User: The target is a transcriptional repressor from a Marinimicrobia bacterium, possibly one domain of it: MRYSHQREAIKKIVQNTNCHPTADWIYNQTKKIIPNISLGTIYRNLKRLEEEGEMNTIYDGNIARYDWNTESHDHLKCKECGDLVDVHLVQEEFTSKVKRKFKFDVDNVEMTVIGTCSKHA

The starting binder is an antibody Fv: VH: QVQLVQSGAEVKKPGASVKVSCKAFGYTFTDYFIHWVRQAPGQGLEWVGWIWIDLGYINYAQKFQGRVTMTRDTSISTAYMELSRLRSDDTAVYYCARAPLKYMNFALLDYWGQGTMVTVSS VL: DIQMTQSPSSVSASVGDRVTIACRASQSISNELNWYQQRPGKAPQLLIYAASTLHSGVPSRFSGSGSGTDFTLTINSLQPEDFATYYCQQNYGTPTTFGGGTKLEIK

Computed backbone of the complex, before any changes:
């Protein structure tokens, strides 16, 4: 991926949060550092980062959220607050079973477990 | 263990320039912003500007636009503030302070340098 | 720019007293308010961030409260080392701005 000063700033902003932010949140934070940046520039750079494998897009209903952790992982979603927590639930035997039973080569598994977190239980 | 050590006091004439240094110890310099804040004798705190150490973005208070330059040298973990066309009302203690990028707290000034007195007199 | 107004500008109190310092923003800043202590001849030190969270190593006699436009710093059981000037700072808007300070004098 070709270096862009603005794209690197956006990436570092996302990497330094403890949530899966929306584009609007990223835009508002980036404007504090780069006042003249447009929302369109935010979307273009997020799309580029996703295309280059440096960031994933997670859909929370109709809203795209961005995940800087590109390693394969799953999520727990709290139905009370909507928080997404990174976990590793899918194991090799799951993907092996899919390949064996359905003759299907698995590229990726994305699992979201919906429930109530300990803070809301 | 986190420490910011600033250069020594300076006496300048009106119209001159001053460059204050701020050397960081005990943390990863490039993970932070450095802010500069000044305090005239007997007065409150006045924000001068910040520099994002990693990427070099800067932001200056409107009052100082055109007279202040903030730079850094990451190889020696040092930030600099240069103020030009000095006048008597620039007499103040100039502080550097760090702020984290983490959790978007880039104006949370958690550690400060000891201050550098700059005196501007004819 | 967001204006920060502190009151009172100075206060005298005795050791053991409870002191409350106010800070008001010219517009809502959510909880993005920090408090600093500056002892005479020293650099400021962070006390409280996010309106109410104590910075590491700050004694529990300090507390902060408020949201929106009105914020307070409270010192319970005032100690001699608490003689200082206290500043609030908003971190919500650009540029960041400080209050005018409150000088706390110990009787």

Where does it sit?

Advisor: On a mostly helical patch, where heavy-chain loops surround target Ile33 and reach Ala9, Lys12 and Asn16. All structures and outcomes here come from computed models of the complex, not measurements. Binder residues carry H: or L: for heavy or light chain, numbered sequentially along each; unprefixed residues are the target's.

User: What does H:F33H/H:K102F/H:F106L do?

Advisor: It is expected to hurt. Originally H:Phe33 and H:Phe106 both rest against Ile33, while H:Lys102 grazes Asn16. The variant has no reliable pose, so weakened nonpolar cover of Ile33 is only an inference.

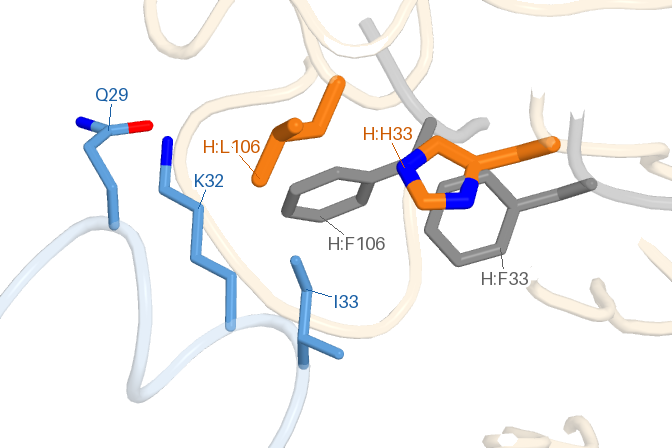
H:F106L and H:F33H near target Gln29, Lys32 and Ile33, with old side chains gray, new ones orange and target residues blue. Each close-up shows one of several predicted models, with close polar atoms joined by dashes; the discussion ignores those that don't recur across predictions.

User: And H:F33W/H:L55D/L:N91D?

Advisor: This is a poorer predicted binder, with uncertain placement. H:Leu55 lies against Glu8, Ala9 and Lys12, where aspartate might repel Glu8. The replacements beside Ile33 and Lys32 could also contribute.

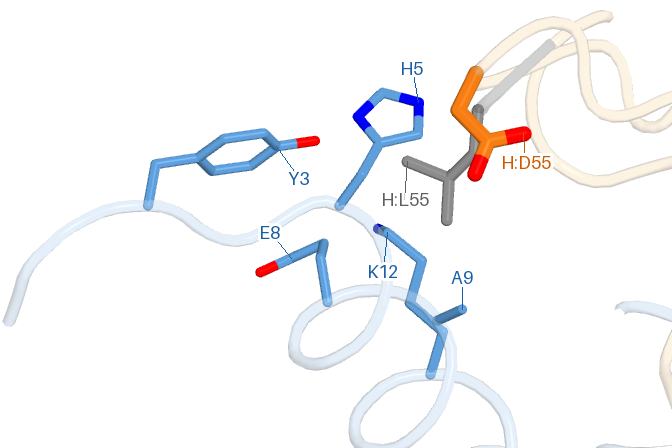
H:L55D, overlaid on the earlier pose, near target Glu8, Ala9 and Lys12.

User: What about H:Y103N/H:M104L/L:Y92F?

Advisor: It is predicted to bind better and becomes the reference, the design that later replacements build on. H:Asn103 keeps the backbone-to-backbone hydrogen bond with Asn16 but drops tyrosine's contact with Asn18. H:Leu104 retains Ile13, Trp25 and Gln29 and adds Asn16. The L:Phe92 backbone gains a hydrogen bond to Lys32, while H:Leu55 loses one to His5. No single replacement can take the credit.

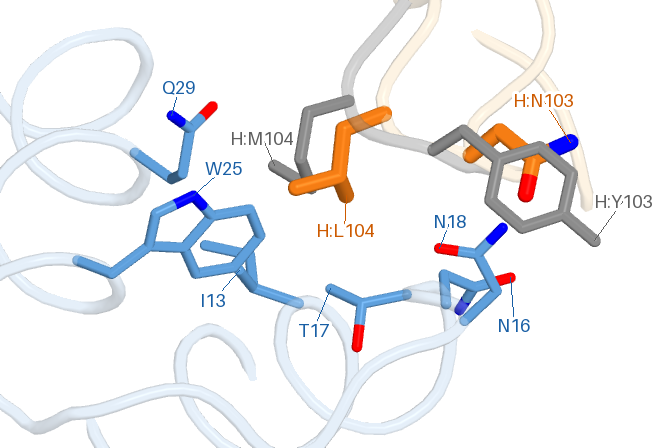
H:M104L and H:Y103N with target Ile13, Asn16, Asn18, Trp25 and Gln29.

User: How does H:F106M/L:N91S fare?

Advisor: It is predicted to be harmless but no improvement, so the reference stays. Methionine covers Lys32 and Ile33 as phenylalanine does, suggesting the ring is dispensable. Neither L:Asn91 nor L:Ser91 holds a steady contact.

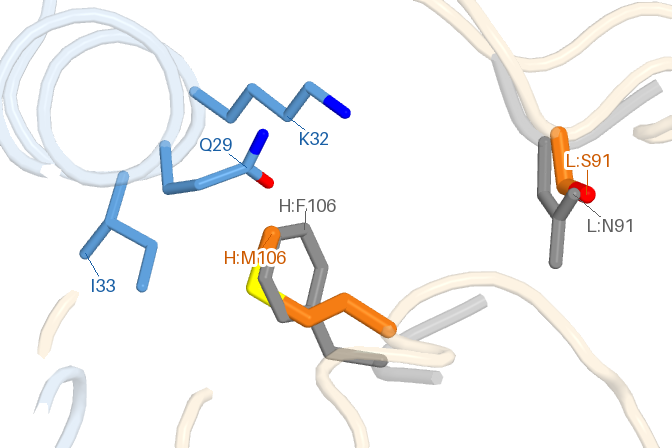
H:F106M and L:N91S with target Gln29, Lys32 and Ile33.

User: And H:L55H/H:F106W/L:F92W?

Advisor: That is expected to hurt badly, and no dependable pose emerges. Bulkier rings may crowd H:Leu55's place beside Ala9, or the area around Lys32 that H:Phe106 and L:Phe92 share.

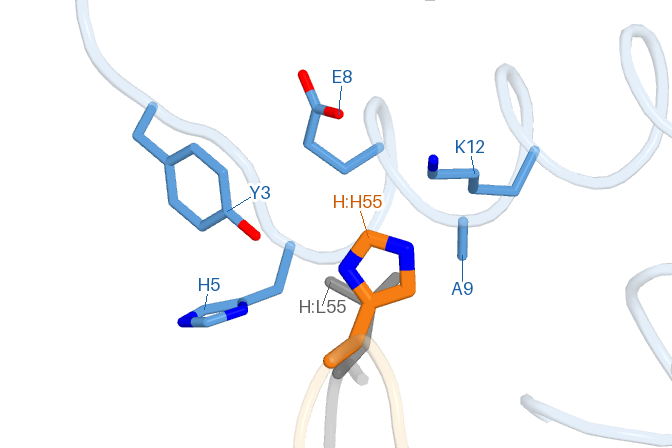
H:L55H beside target Glu8, Ala9 and Lys12.

User: What happens with H:W52H/H:L55I/H:Y57F?

Advisor: It is predicted to bind far worse. All three reference residues meet Ala9, and H:Trp52 also spans Lys12 and Ile33. Reshaping this cluster may spoil its fit against the helix, but the model is too uncertain to show how.

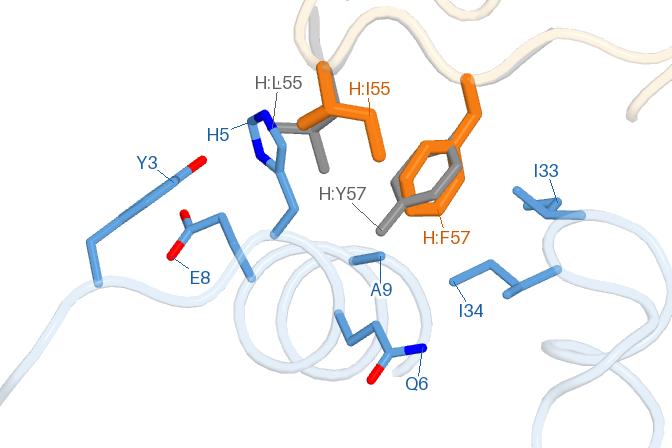
H:Y57F and H:L55I, overlaid on the earlier pose, near target His5, Ala9 and Ile33.

User: How about H:F33Y/H:N103Y?

Advisor: The pair is predicted to be very harmful, leaving no trustworthy pose. H:Tyr103 makes the Asn16 backbone bond in the starting design, so suspicion falls partly on the new hydroxyl near nonpolar Ile33. This round cannot separate the two.

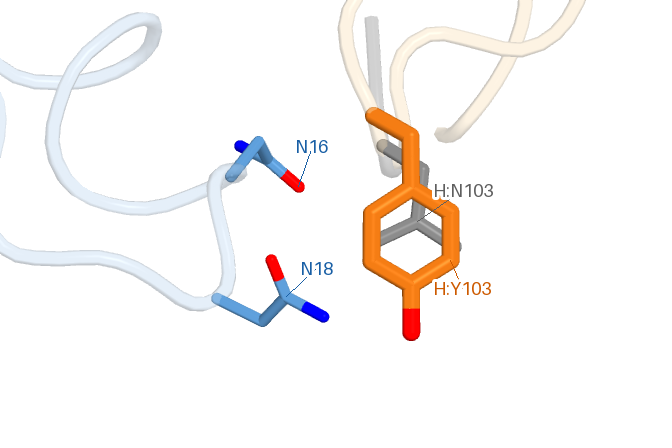
H:N103Y beside target Asn16 and Asn18.

User: And H:F33V/H:N103G?

Advisor: It is a poorer predicted binder, without a clear placement. Valine may fall short of Ile33, and glycine may loosen the backbone that pairs with Asn16.

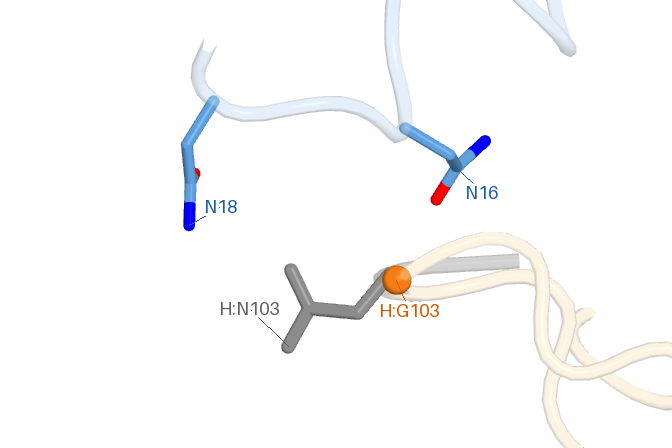
H:N103G beside target Asn16 and Asn18.

User: What does H:W50D/H:L104M do?

Advisor: It is expected to help, and both replacements enter the reference. H:Asp50 gives up tryptophan's contact with Ile33, while H:Met104 touches the same residues as leucine. Elsewhere, H:Asn59 gains a hydrogen bond to the Ile33 backbone, and H:Leu55 regains its bond to His5. Removing the bulky ring may let these neighbours settle, though neither replacement is tested alone.

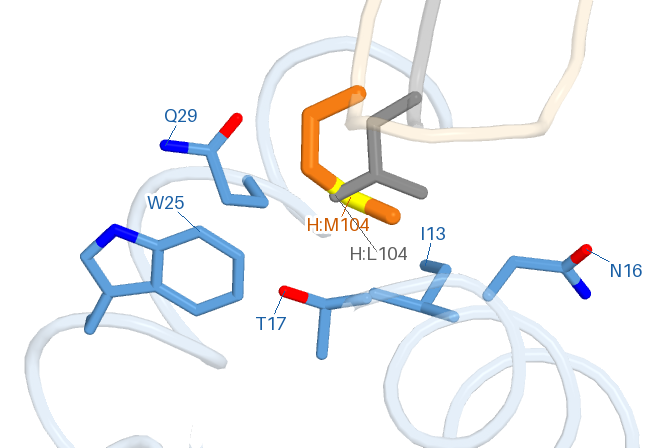
H:L104M among target Ile13, Asn16, Trp25 and Gln29.

User: And H:L101H/H:M104Y/L:N91D?

Advisor: This is a much poorer predicted binder, with no reliable pose. In the reference, H:Leu101 lies against Lys12 and Asn16, H:Met104 nestles by Ile13 and Trp25, and L:Asn91 brushes Lys32. Rigid, partly polar rings may fit the two heavy-chain sites poorly.

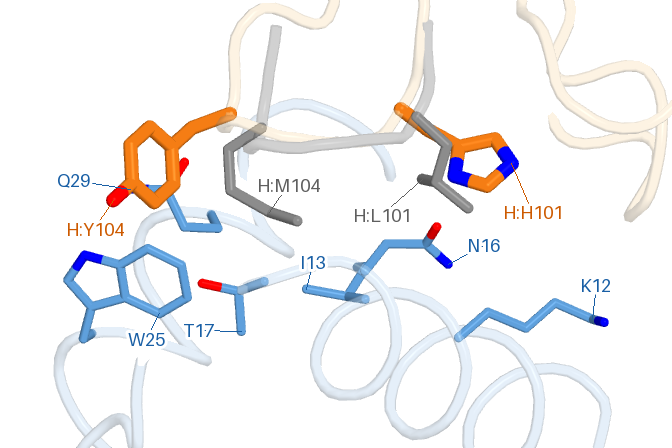
H:M104Y and H:L101H, overlaid on the earlier pose, near target Lys12, Ile13, Asn16 and Trp25.

User: What about H:Y57F/H:F106I?

Advisor: It is predicted to be helpful and becomes the reference. Without the hydroxyl, H:Phe57 loses hydrogen bonds to the His5 and Gln6 backbone, but it still touches His5, Ile33 and Ile34 and adds Ala9. H:Ile106 keeps Lys32 and Ile33 while releasing Gln29, and H:Met104 trades Asn16 for Lys32 and Ile33. Better nonpolar packing plausibly outweighs the lost bonds.

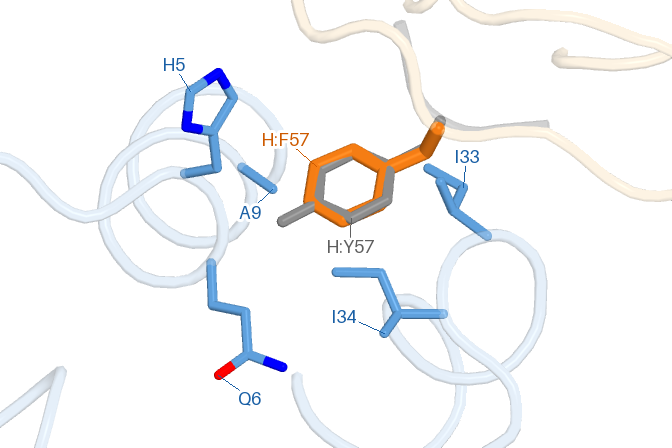
H:Y57F with target His5, Gln6, Ala9, Ile33 and Ile34.

User: How does H:F57L/H:L101Q compare?

Advisor: It is predicted to bind far worse. H:Leu57 reaches only Ile33, and H:Gln101 keeps Asn16 but loses Lys12. H:Met104 and H:Ile106 also slip off Ile33. A new backbone bond from L:Asn91 to Lys32 apparently cannot offset the thinner packing.

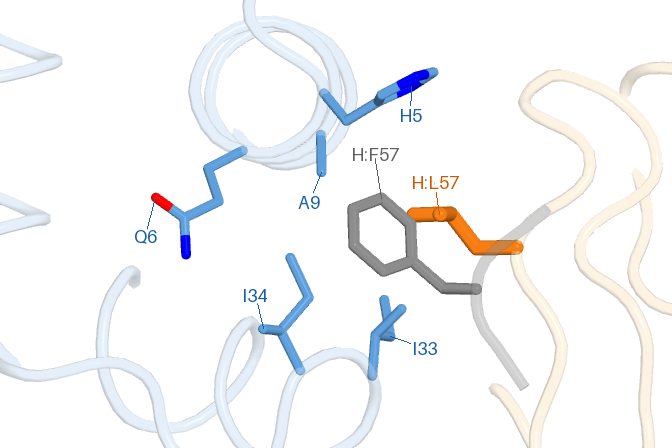
H:F57L with target His5, Ala9, Ile33 and Ile34.

User: And H:F33W/H:L55H?

Advisor: These are expected to hurt greatly. The pose is unresolved, but tryptophan may be too large for phenylalanine's place at Ile33, and histidine may suit the Ala9 surface less than leucine.

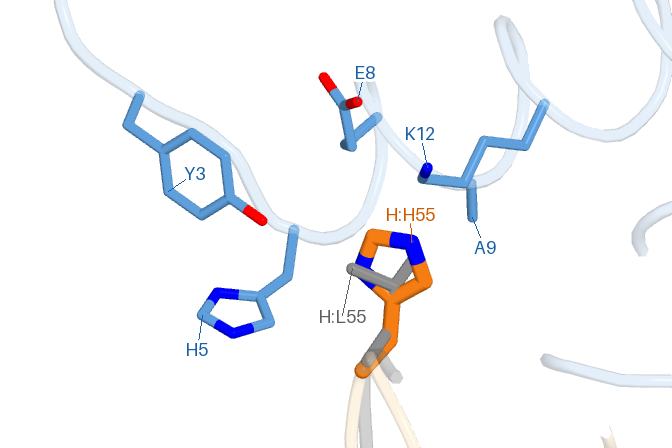
H:L55H, overlaid on the earlier pose, near target Glu8, Ala9 and Lys12.

User: What comes of H:F33L/H:D54S/H:N59L?

Advisor: A far poorer predicted binder, which cannot be placed with confidence. Serine cannot keep H:Asp54's salt bridge with Lys12, and a leucine side chain cannot make H:Asn59's hydrogen bond. The H:Phe33 ring on Ile33 goes too, and any of these losses could matter.

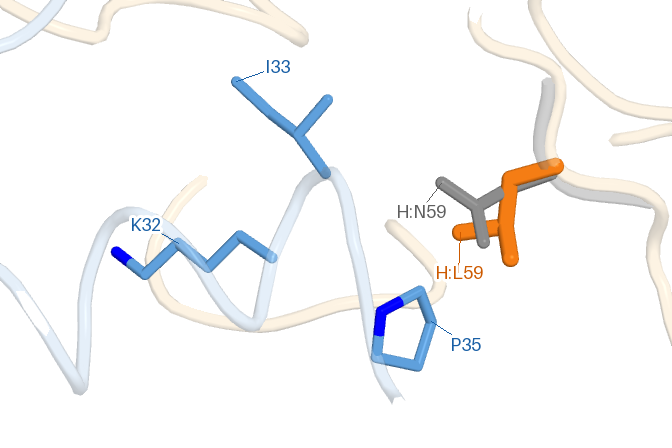
H:N59L, overlaid on the earlier pose, near target Lys32, Ile33 and Pro35.

User: And H:D54E/H:L55K?

Advisor: This is predicted to be very harmful. The binder adopts a different pose where neither residue steadily touches the target, losing the salt bridge and leucine's packing. A positive charge introduced near Lys12 may be responsible, as may the longer acid.

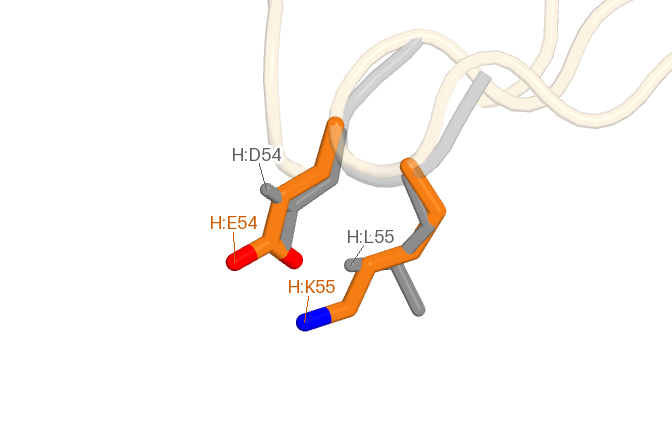
H:L55K and H:D54E, with the old binder overlaid on the new pose and no target residue near enough to draw.

User: What about H:F57Y/H:L101Q?

Advisor: It is predicted to bind worse. H:Tyr57 restores the bonds to the His5 and Gln6 backbone, but H:Gln101 again loses Lys12, and H:Met104 and L:Phe92 lose their hold on Lys32. The setback is smaller than with H:F57L/H:L101Q, suggesting that a ring serves better than leucine at H:57.

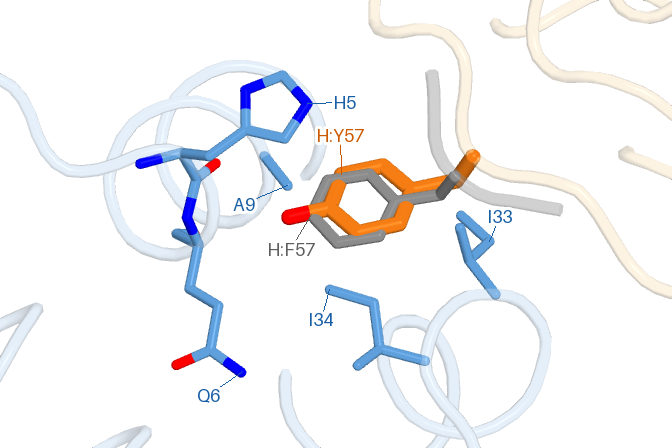
H:F57Y with target His5, Gln6, Ala9, Ile33 and Ile34.

User: And H:F33Y/L:F92S/L:T94A?

Advisor: It is expected to hurt. H:Tyr33 only grazes Ile33. Both light-chain positions lose their hydrogen bonds with Lys32, alanine lacking threonine's hydroxyl, although L:Asn91 gains one.

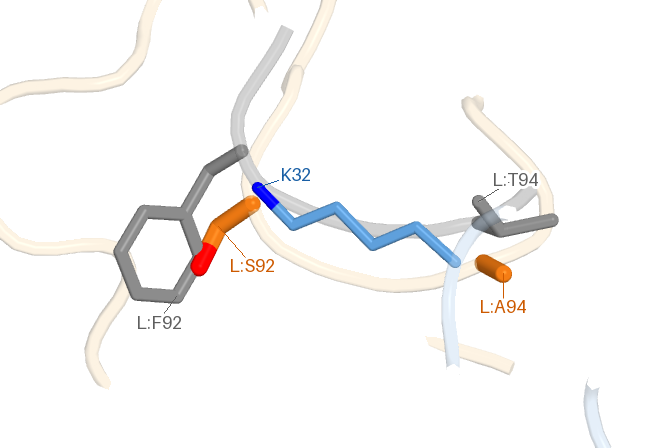
L:T94A and L:F92S beside target Lys32.

User: Which design comes out best overall?

Advisor: The reference from round eleven: VH: QVQLVQSGAEVKKPGASVKVSCKAFGYTFTDYFIHWVRQAPGQGLEWVGDIWIDLGFINYAQKFQGRVTMTRDTSISTAYMELSRLRSDDTAVYYCARAPLKNMNIALLDYWGQGTMVTVSS VL: DIQMTQSPSSVSASVGDRVTIACRASQSISNELNWYQQRPGKAPQLLIYAASTLHSGVPSRFSGSGSGTDFTLTINSLQPEDFATYYCQQNFGTPTTFGGGTKLEIK

It differs from the start by H:W50D/H:Y57F/H:Y103N/H:F106I/L:Y92F and is predicted to bind far better, with a confidently modelled interface.

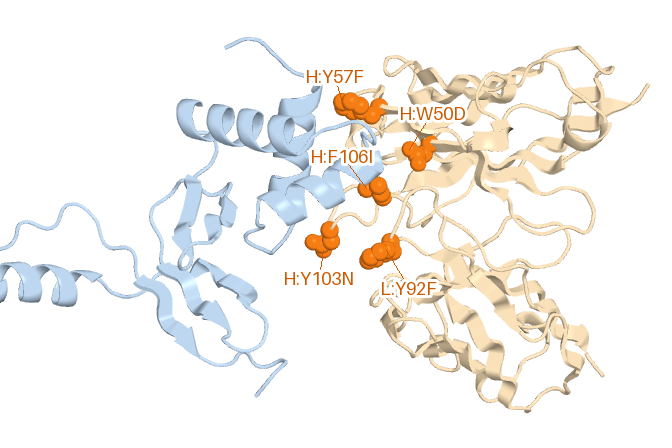
The final complex, with the target pale blue, the binder pale orange and side chains that differ from the start as orange spheres.

User: What does this target want from a binder?

Advisor: The predictions favor nonpolar cover over Ala9 and Ile33, from aromatic H:Phe33, H:Trp52 and H:Phe57 and a moderately sized hydrophobic residue at H:106. Leucines at H:55 and H:101 flank Lys12, and methionine or leucine at H:104 reaches Ile13.

Around that core, they favor polar anchors: H:Asp54 paired with Lys12, H:Asn59 and L:Thr94 bonded to the target backbone, and backbone bonds from H:Asn103 to Asn16 and L:Phe92 to Lys32.

They disfavor replacing H:Phe33, putting charge or histidine at H:55, making H:101 polar or removing the ring at H:57. Because every round combines replacements, these preferences for individual positions remain inferences.